Scientist: The target is an Actinomycetes protein of the antibiotic biosynthesis monooxygenase subfamily: MAVWEIVRITVPEGEQEDFETVVRRYLPALQEEKGCLDLKLLRATDAEGALLLCVAWESKEYHTEVFTKTETFAEFAGVMAPYFVSPPEAFHAEVVINGLDSTR

The starting nanobody, numbered sequentially, is: EVQLVESGGGLVQPGGSLTLSCAASGFTFSDYYMAWYRQAPGKKRELVAYIFNEVIINYMKSVKGRFTISRDNAKNSVYLQMNSLRAEDTAVYYCAAIRPYSLGPYWGQGTLVTVSS

Co-folded model of the target and the binder:
């Protein structure tokens, strides 16, 4: 069952679009990660500078034991780090209700 | 208490060499990616090189072949050997420690490298 990593990130005022560009640059590498099933970057519309990075992993262990030991992780984490105003809040979650048709 | 202390910066002529050192304490050193970043005046802090072990290691394109990152887990230290220095390498260089999936890096205070005739 897929596990979602949820990361709340705050970037400096005026740097959201630059940060989004950085994340977009690494999407091809993440696409090649066999255990990375999906990625969403959500921009908060009513909290200045806040974003949510949401990544679906095939398992929690793939994320925490396999992915974190790859060059993709090191480069991705390394380019994001200068943007953080404060340490991101992160946790893992699973979907317990999938109640609506997502084909639209 | 986490501490990262850089040293080895200074003034050097183009084509010259410097070795930067970073002494770390307050965390399990071998669990962390160690990295060097740099920040030139008016520019954003950028990743220069990172190392986890002898396999997981890389460099930004402009320094590849000139700079070498290394670490000594027994001494809780990370190093940056900078050769063939250029004026564009002038910056404050920062040591960073990154724990996997925590995303919150620890930063040193920086050491200035000036490459100038």
């Amino acid at each position: 069952m897929a596990v979602w990593e949820i990361v709340r990130i705050t970037v400096p005022e005026g740097e959201q679009e630059d940060f989004e560009t950085v994340v977009r640059r690494y999407l091809p590498a993440l696409q090649e990660e066999k255990g990375c099933l999906d990625l969403k970057l959500l921009r908060a519309t009513d909290a200045e500078g806040a974003l949510l990075l949401c990544v679906a992993w095939e398992s929690k262990e793939y994320h925490t034991e396999v992915f974190t030991k790859t060059e993709t992780f090191a480069e991705f984490a390394g380019v994001m780090a200068p943007y953080f105003v404060s340490p991101p809040e992160a946790f893992h979650a699973e979907v317990v209700i999938n109640g609506l048709d997502s084909t639209r | 208490e986490v501490q990262l202390v850089e040293s080895g910066g200074g003034l050097v002529q183009p084509g010259g060499s410097l070795t930067l050192s970073c002494a770390a304490s307050g965390f399990t050193f071998s669990d962390y990616y160690m990295a060097w970043y740099r920040q030139a005046p008016g520019k954003k802090r950028e990743l220069v090189a990172y190392i986890f072990n002898e396999v997981i290691i890389n460099y930004m394109k402009s320094v590849k072949g000139r700079f070498t990152i290394s670490r000594d887990n027994a001494k809780n230290s990370v190093y940056l050997q900078m050769n063939s220095l250029r004026a564009e390498d002038t910056a404050v260089y920062y040591c960073a420690a990154i724990r996997p999936y925590s995303l919150g890096p620890y930063w040193g205070q920086g050491t200035l490298v000036t490459v100038s005739s």

All structures and binding outcomes here are computed rather than measured.

Real talk, is L103→E in the binder's CDR3 bad news for binding?

Colleague: Yes, predicted binding suffers. Leucine rests against target P88, and with glutamate the complex has no reliable placement. A charge probably suits that nonpolar contact poorly.

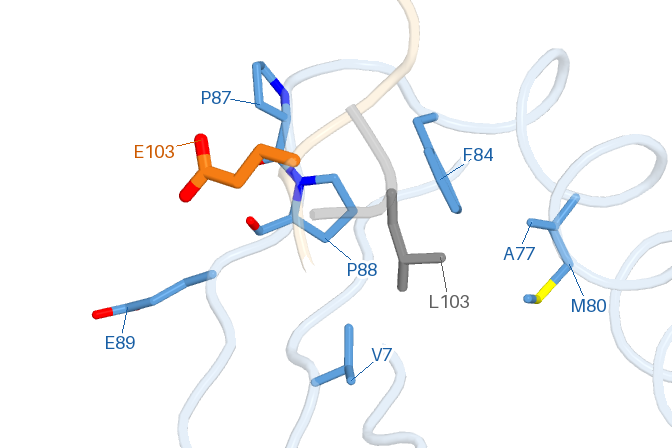
L103→E overlaid on the earlier pose, with the old side chain gray, the new one orange, and target residues including F84 and P88 blue. Here and below, any dashes link polar atoms that lie close in one sampled model; some don't hold up in repeat predictions, and the text doesn't count them.

Scientist: Say whether Y50→E/I57→L/Y101→D raises binding.

Colleague: It doesn't; it lowers predicted binding. In CDR2, Y50 lies against target A74 and hydrogen-bonds to E75, while I57 grazes E71. In CDR3, Y101 covers target H63, T64 and T68. The new contacts are uncertain, but trading rings for acids may cost packing and repel E75.

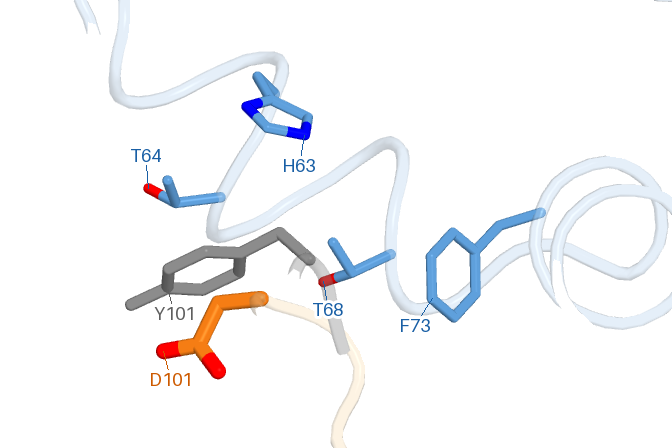
Y101→D overlaid on the earlier pose, near target H63, T64 and T68.

Scientist: How would F52→L/I56→L/P100→A change engagement with the target?

Colleague: It strengthens predicted engagement, and this mutant becomes the running best. In CDR2, position 52 still makes no lasting contact and 56 still meets target K69. In CDR3, alanine only skims target T68 and F73, where proline packed. These contacts don't explain the gain, and no single edit can take credit.

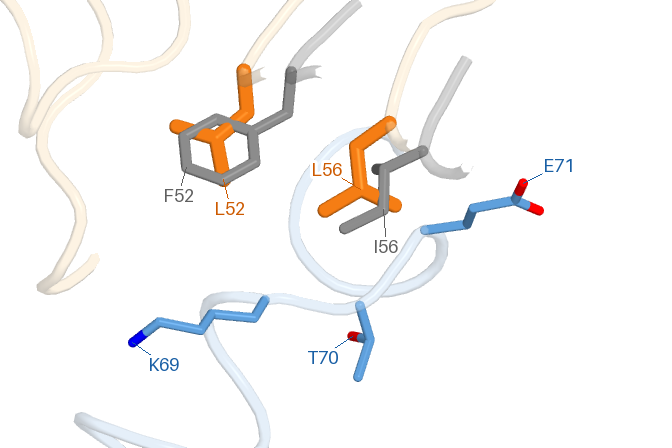
I56→L and F52→L, with target K69, T70 and E71.

Scientist: Assuming Y33→H/L56→Y/G104→V were built, would it beat the running best?

Colleague: Probably not; it is predicted to fall far short, with no dependable pose. Y33 in CDR1 hydrogen-bonds to the target's T68 backbone and rests on F73 and A74, which the shorter histidine may not manage. Added bulk near target K69, or at CDR3 position 104, could also hurt.

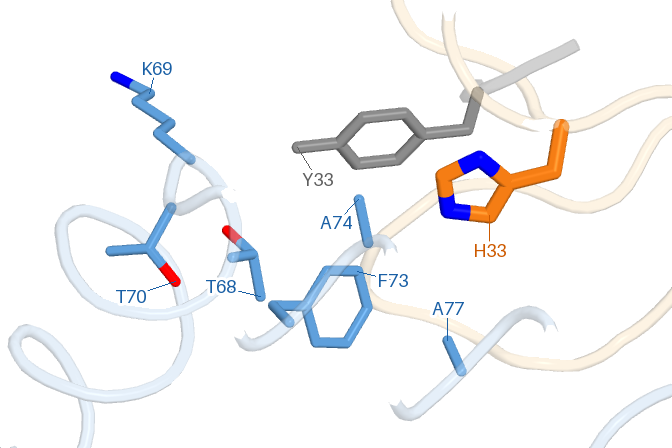
Y33→H, with target T68, F73 and A74.

Scientist: What's your best estimate: does Y50→R strengthen, weaken or preserve binding?

Colleague: Weakens it greatly, by this estimate. Arginine might seem a natural partner for target E75, but no convincing complex emerges. The tyrosine ring's fit against A74 and E75 apparently matters more than an opposite charge.

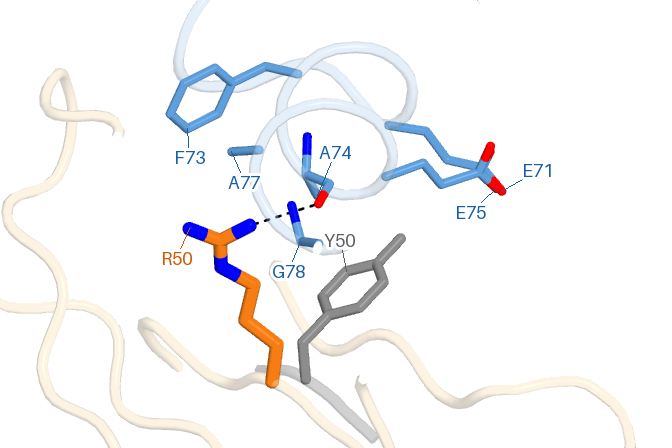
Y50→R, with target A74 and E75.

Scientist: Would G104→P be a gain or a loss for binding?

Colleague: A large predicted loss, leaving the pose uncertain. Glycine only brushes target F84 and P88, so I suspect loop shape: proline restricts the backbone and removes its amide hydrogen.

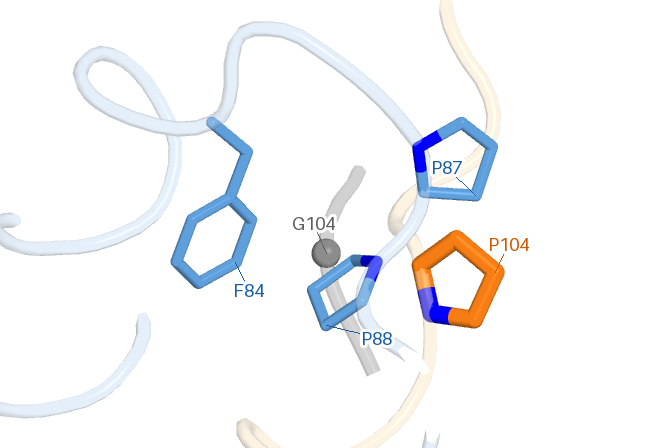
G104→P, with target F84, P87 and P88.

Scientist: Is L56→I/A100→P/G104→D bad news?

Colleague: No, the prediction is neutral, so the running best stays. I56 loosens against target K69, while P100 packs against T68. D104 reaches target P87, and binder L103 picks up A77, M80 and F84. Gains and losses may cancel, and position 104 evidently needn't be glycine in this setting.

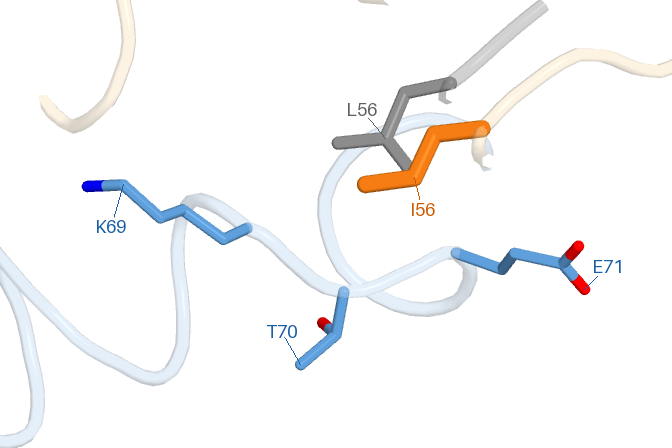
L56→I, with target K69, T70 and E71.

Scientist: Say whether Y50→R/Y101→D/L103→V raises binding.

Colleague: It doesn't; predicted binding drops sharply, with no trustworthy pose. The rings meeting target A74, E75 and T64 are gone, whereas L103 has no stable contact to lose here. Y50→R is very damaging alone and could account for this.

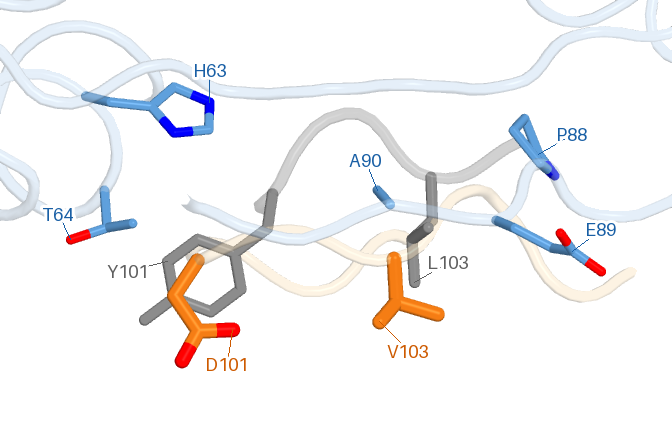
Y101→D and L103→V, with target H63, T64 and P88.

Scientist: How would I98→V in CDR3 change engagement?

Colleague: It greatly weakens modelled engagement, and the binder's placement becomes unclear. Isoleucine only grazes target A77 and G78, so the contacts don't explain why one methyl group matters so much.

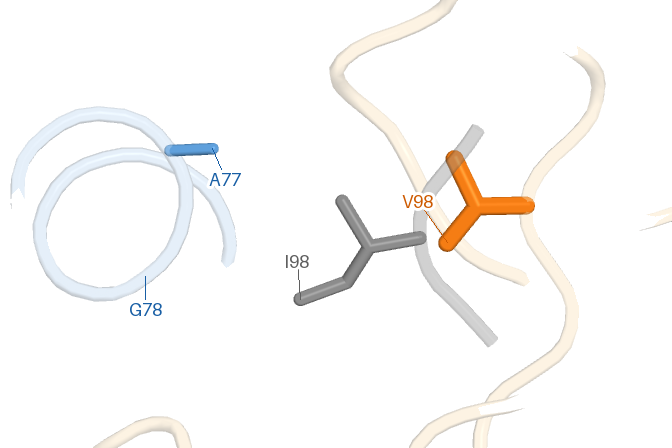
I98→V, with target A77 and G78.

Scientist: If L56→V were built, would it beat the running best?

Colleague: Probably not; it is expected to fall far short. Leucine lies against target K69, whose side chain has a long hydrocarbon stem. The shorter valine may not reach it, though there is no reliable pose to check.

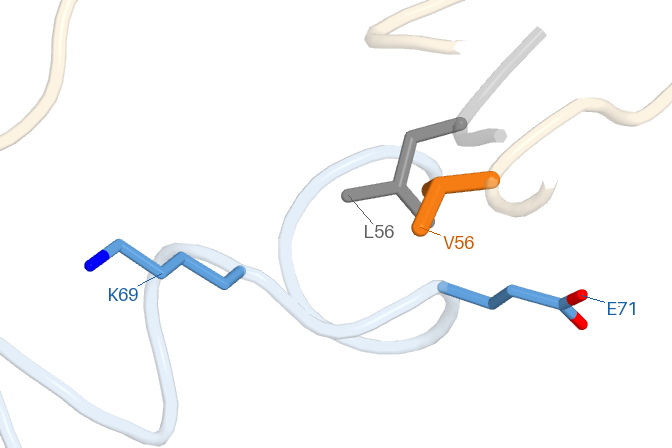
L56→V, with target K69 and E71.

Scientist: Your best estimate for P105→V in CDR3: stronger, weaker or preserved binding?

Colleague: Much stronger, by this estimate, and the edit joins the running best. Valine meets target A81 and F84 just as proline does. The new packing is elsewhere: binder L56 against target T70, A100 against T68, and L103 against F73. Removing proline's constraint may let the loop, and the whole binder, settle closer.

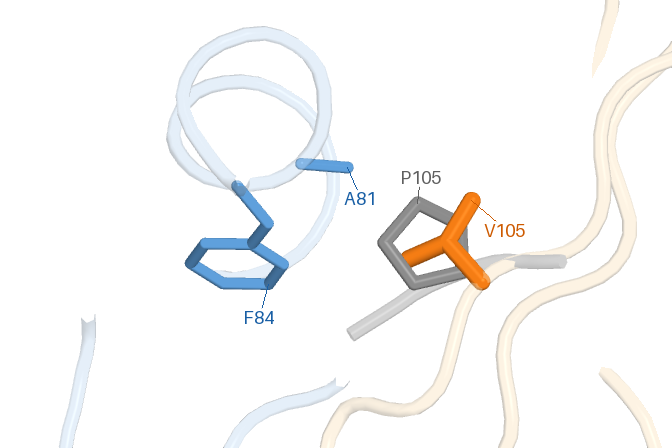
P105→V, with target A81 and F84.

Scientist: Would L56→S/N58→S/A100→P be a gain or a loss?

Colleague: A large computed loss. S56 merely brushes target K69, where leucine covers K69 and T70. CDR2 position 58 stays marginal near target E75, and P100 retains T68 and F73. Lost packing at 56 is the likeliest cause, though it isn't isolated.

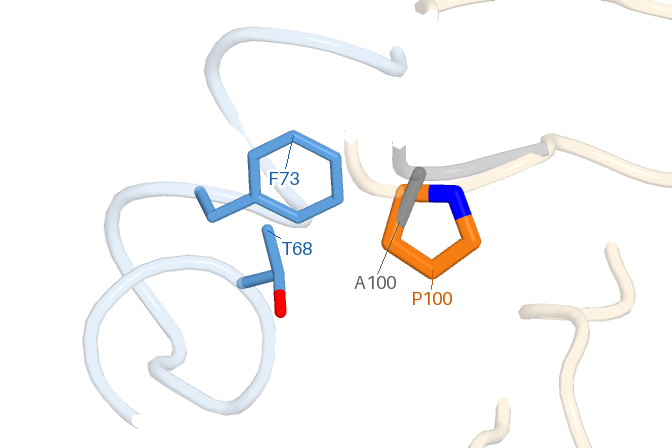
A100→P, with target T68 and F73.

Scientist: Real talk, is N58→Y/Y101→E/V105→M bad news?

Colleague: Yes, predicted binding suffers badly. Y58 packs against target E75 and M105 keeps A81 and F84, but E101 loses tyrosine's hydrogen bond to target E65 and may repel it. Binder Y37, L56 and W107 also lose packing against G78, T70 and P82, respectively, suggesting a wider shift.

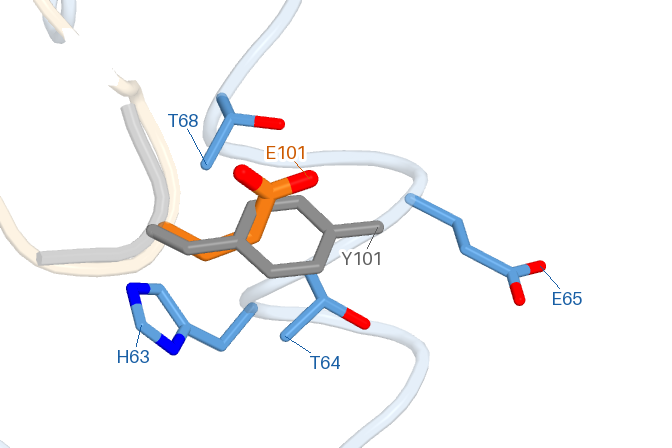
Y101→E, with target T64 and E65.

Scientist: Say whether Y33→V/A100→P/S102→G raises binding.

Colleague: It doesn't; predicted binding falls. V33 keeps target F73 and A74 but cannot hydrogen-bond to T68, and G102 in CDR3 makes only glancing contacts. Binder positions 100 and 103 lose target F73, V105 loses F84, and W107 loses P82. New contacts, including a hydrogen bond from binder Y50 to E75, apparently don't compensate.

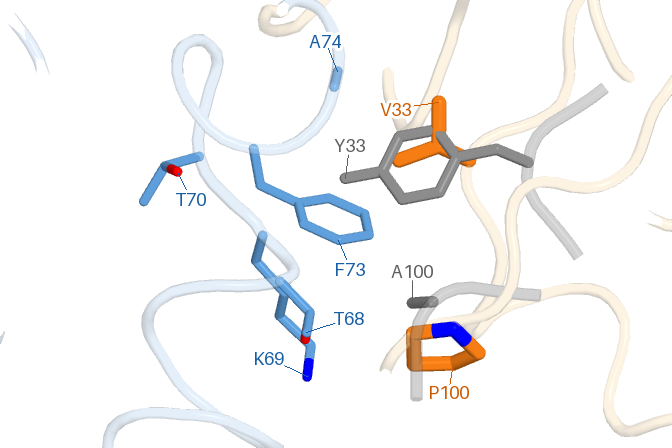
Y33→V and A100→P, with target T68, F73 and A74.

Scientist: How would L56→D/N58→K/L103→V change engagement?

Colleague: It weakens predicted engagement severely, leaving no credible pose. The new charges look complementary to target K69 and E75, but two leucines are sacrificed: L56 against target K69 and T70, and L103 against F73, A77 and F84. Charge pairing probably can't replace that packing.

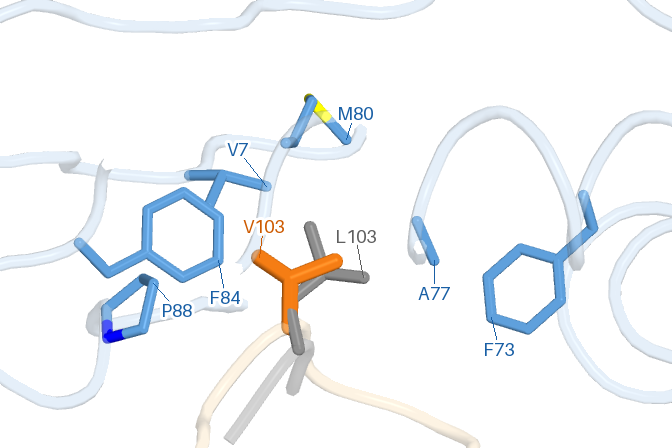
L103→V, with target F73, A77 and F84.

Scientist: Assuming S102→K were built, would it beat the running best?

Colleague: Probably not; it is predicted to fall short. Serine and lysine both just skim target P88 and A90, so the contacts leave this unexplained.

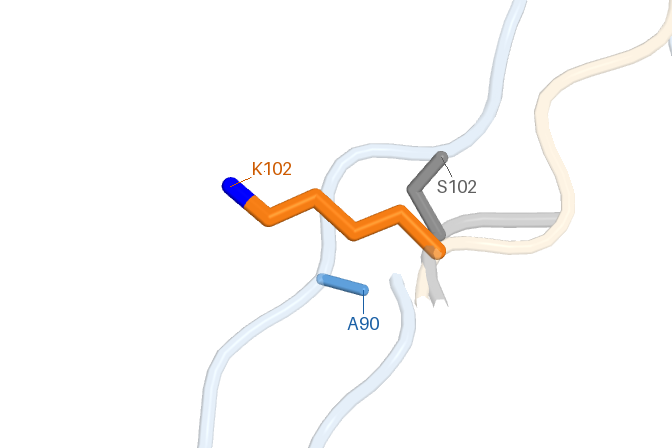
S102→K, with target A90.

Scientist: Could you estimate whether S102→Q strengthens, weakens or preserves binding?

Colleague: Preserves it, by this estimate, and serine stays. Glutamine makes the same light contacts. Binder Y101 gains packing against target H63 and T68 while A100 loses F73, possibly an even trade. Length alone therefore seems unlikely to explain lysine's result.

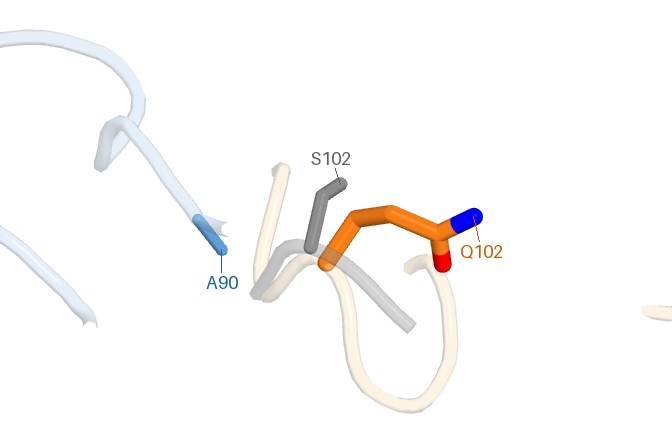
S102→Q, with target A90.

Scientist: Would Y33→F be a gain or a loss?

Colleague: A large predicted loss. The ring still meets target F73 and A74, but without the hydroxyl, the hydrogen bond to the T68 backbone disappears. Binder L56 also loses T70. That bond probably anchors this side of the interface.

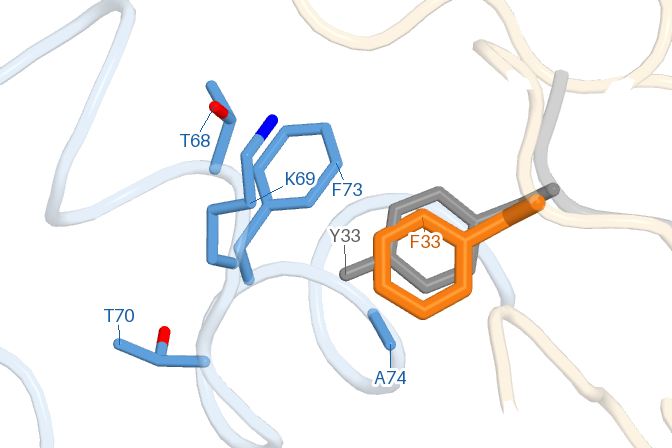
Y33→F, with target T68, F73 and A74.

Scientist: Is N58→S/L103→F/V105→I bad news for binding?

Colleague: Yes, modelled binding suffers greatly. F103 adds target V7 and M80 to leucine's contacts, yet I105 loses F84 and L56 loses T70, while S58 only grazes E75. The bulkier CDR3 residues may disturb the fit even as one touches more of the target.

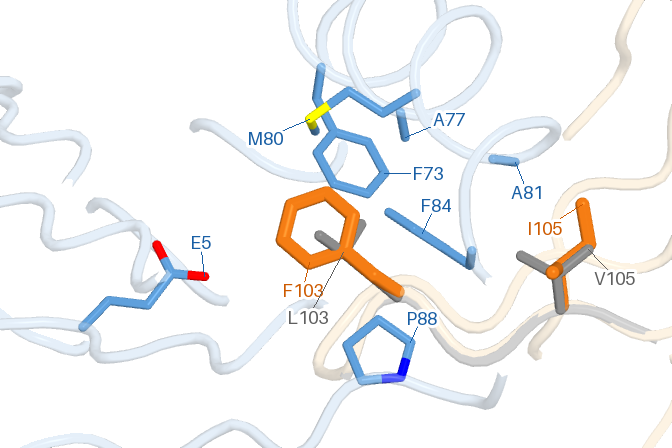
L103→F and V105→I, with target F73, M80, A81 and F84.

Scientist: Which design comes out best overall?

Colleague: The one carrying F52→L/I56→L/P100→A/P105→V, predicted to bind far better than the start, with a confidently modelled interface: EVQLVESGGGLVQPGGSLTLSCAASGFTFSDYYMAWYRQAPGKKRELVAYILNEVLINYMKSVKGRFTISRDNAKNSVYLQMNSLRAEDTAVYYCAAIRAYSLGVYWGQGTLVTVSS

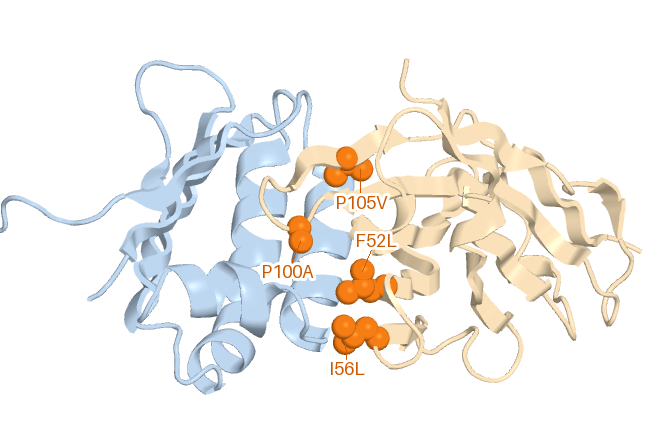
The final complex, with the target pale blue, the binder pale orange, and side chains that differ from the start as orange spheres.

Scientist: So what does this target want from a binder?

Colleague: The predictions favor tyrosines at binder positions 33 and 50, the first for its hydroxyl at the target's T68 backbone, the second for its ring against A74 and E75. Tyrosine also seems preferred at 101, beside target T64 and E65, though that evidence comes from combined edits.

They also favor closely sized nonpolar side chains: L56 against target K69 and T70, L103 against F73, A77 and F84, and V105 against A81 and F84, along with binder I98. The framework contributes too, though no edit tests it: Y37 and L47 meet target G78, W107 meets A81 and P82, and K44 forms salt bridges with E15 and D18.

They argue against replacing these tyrosines or leucines with charges, shortening the binder's side chains at 56 or 98, and placing lysine at 102 or proline at 104 or 105.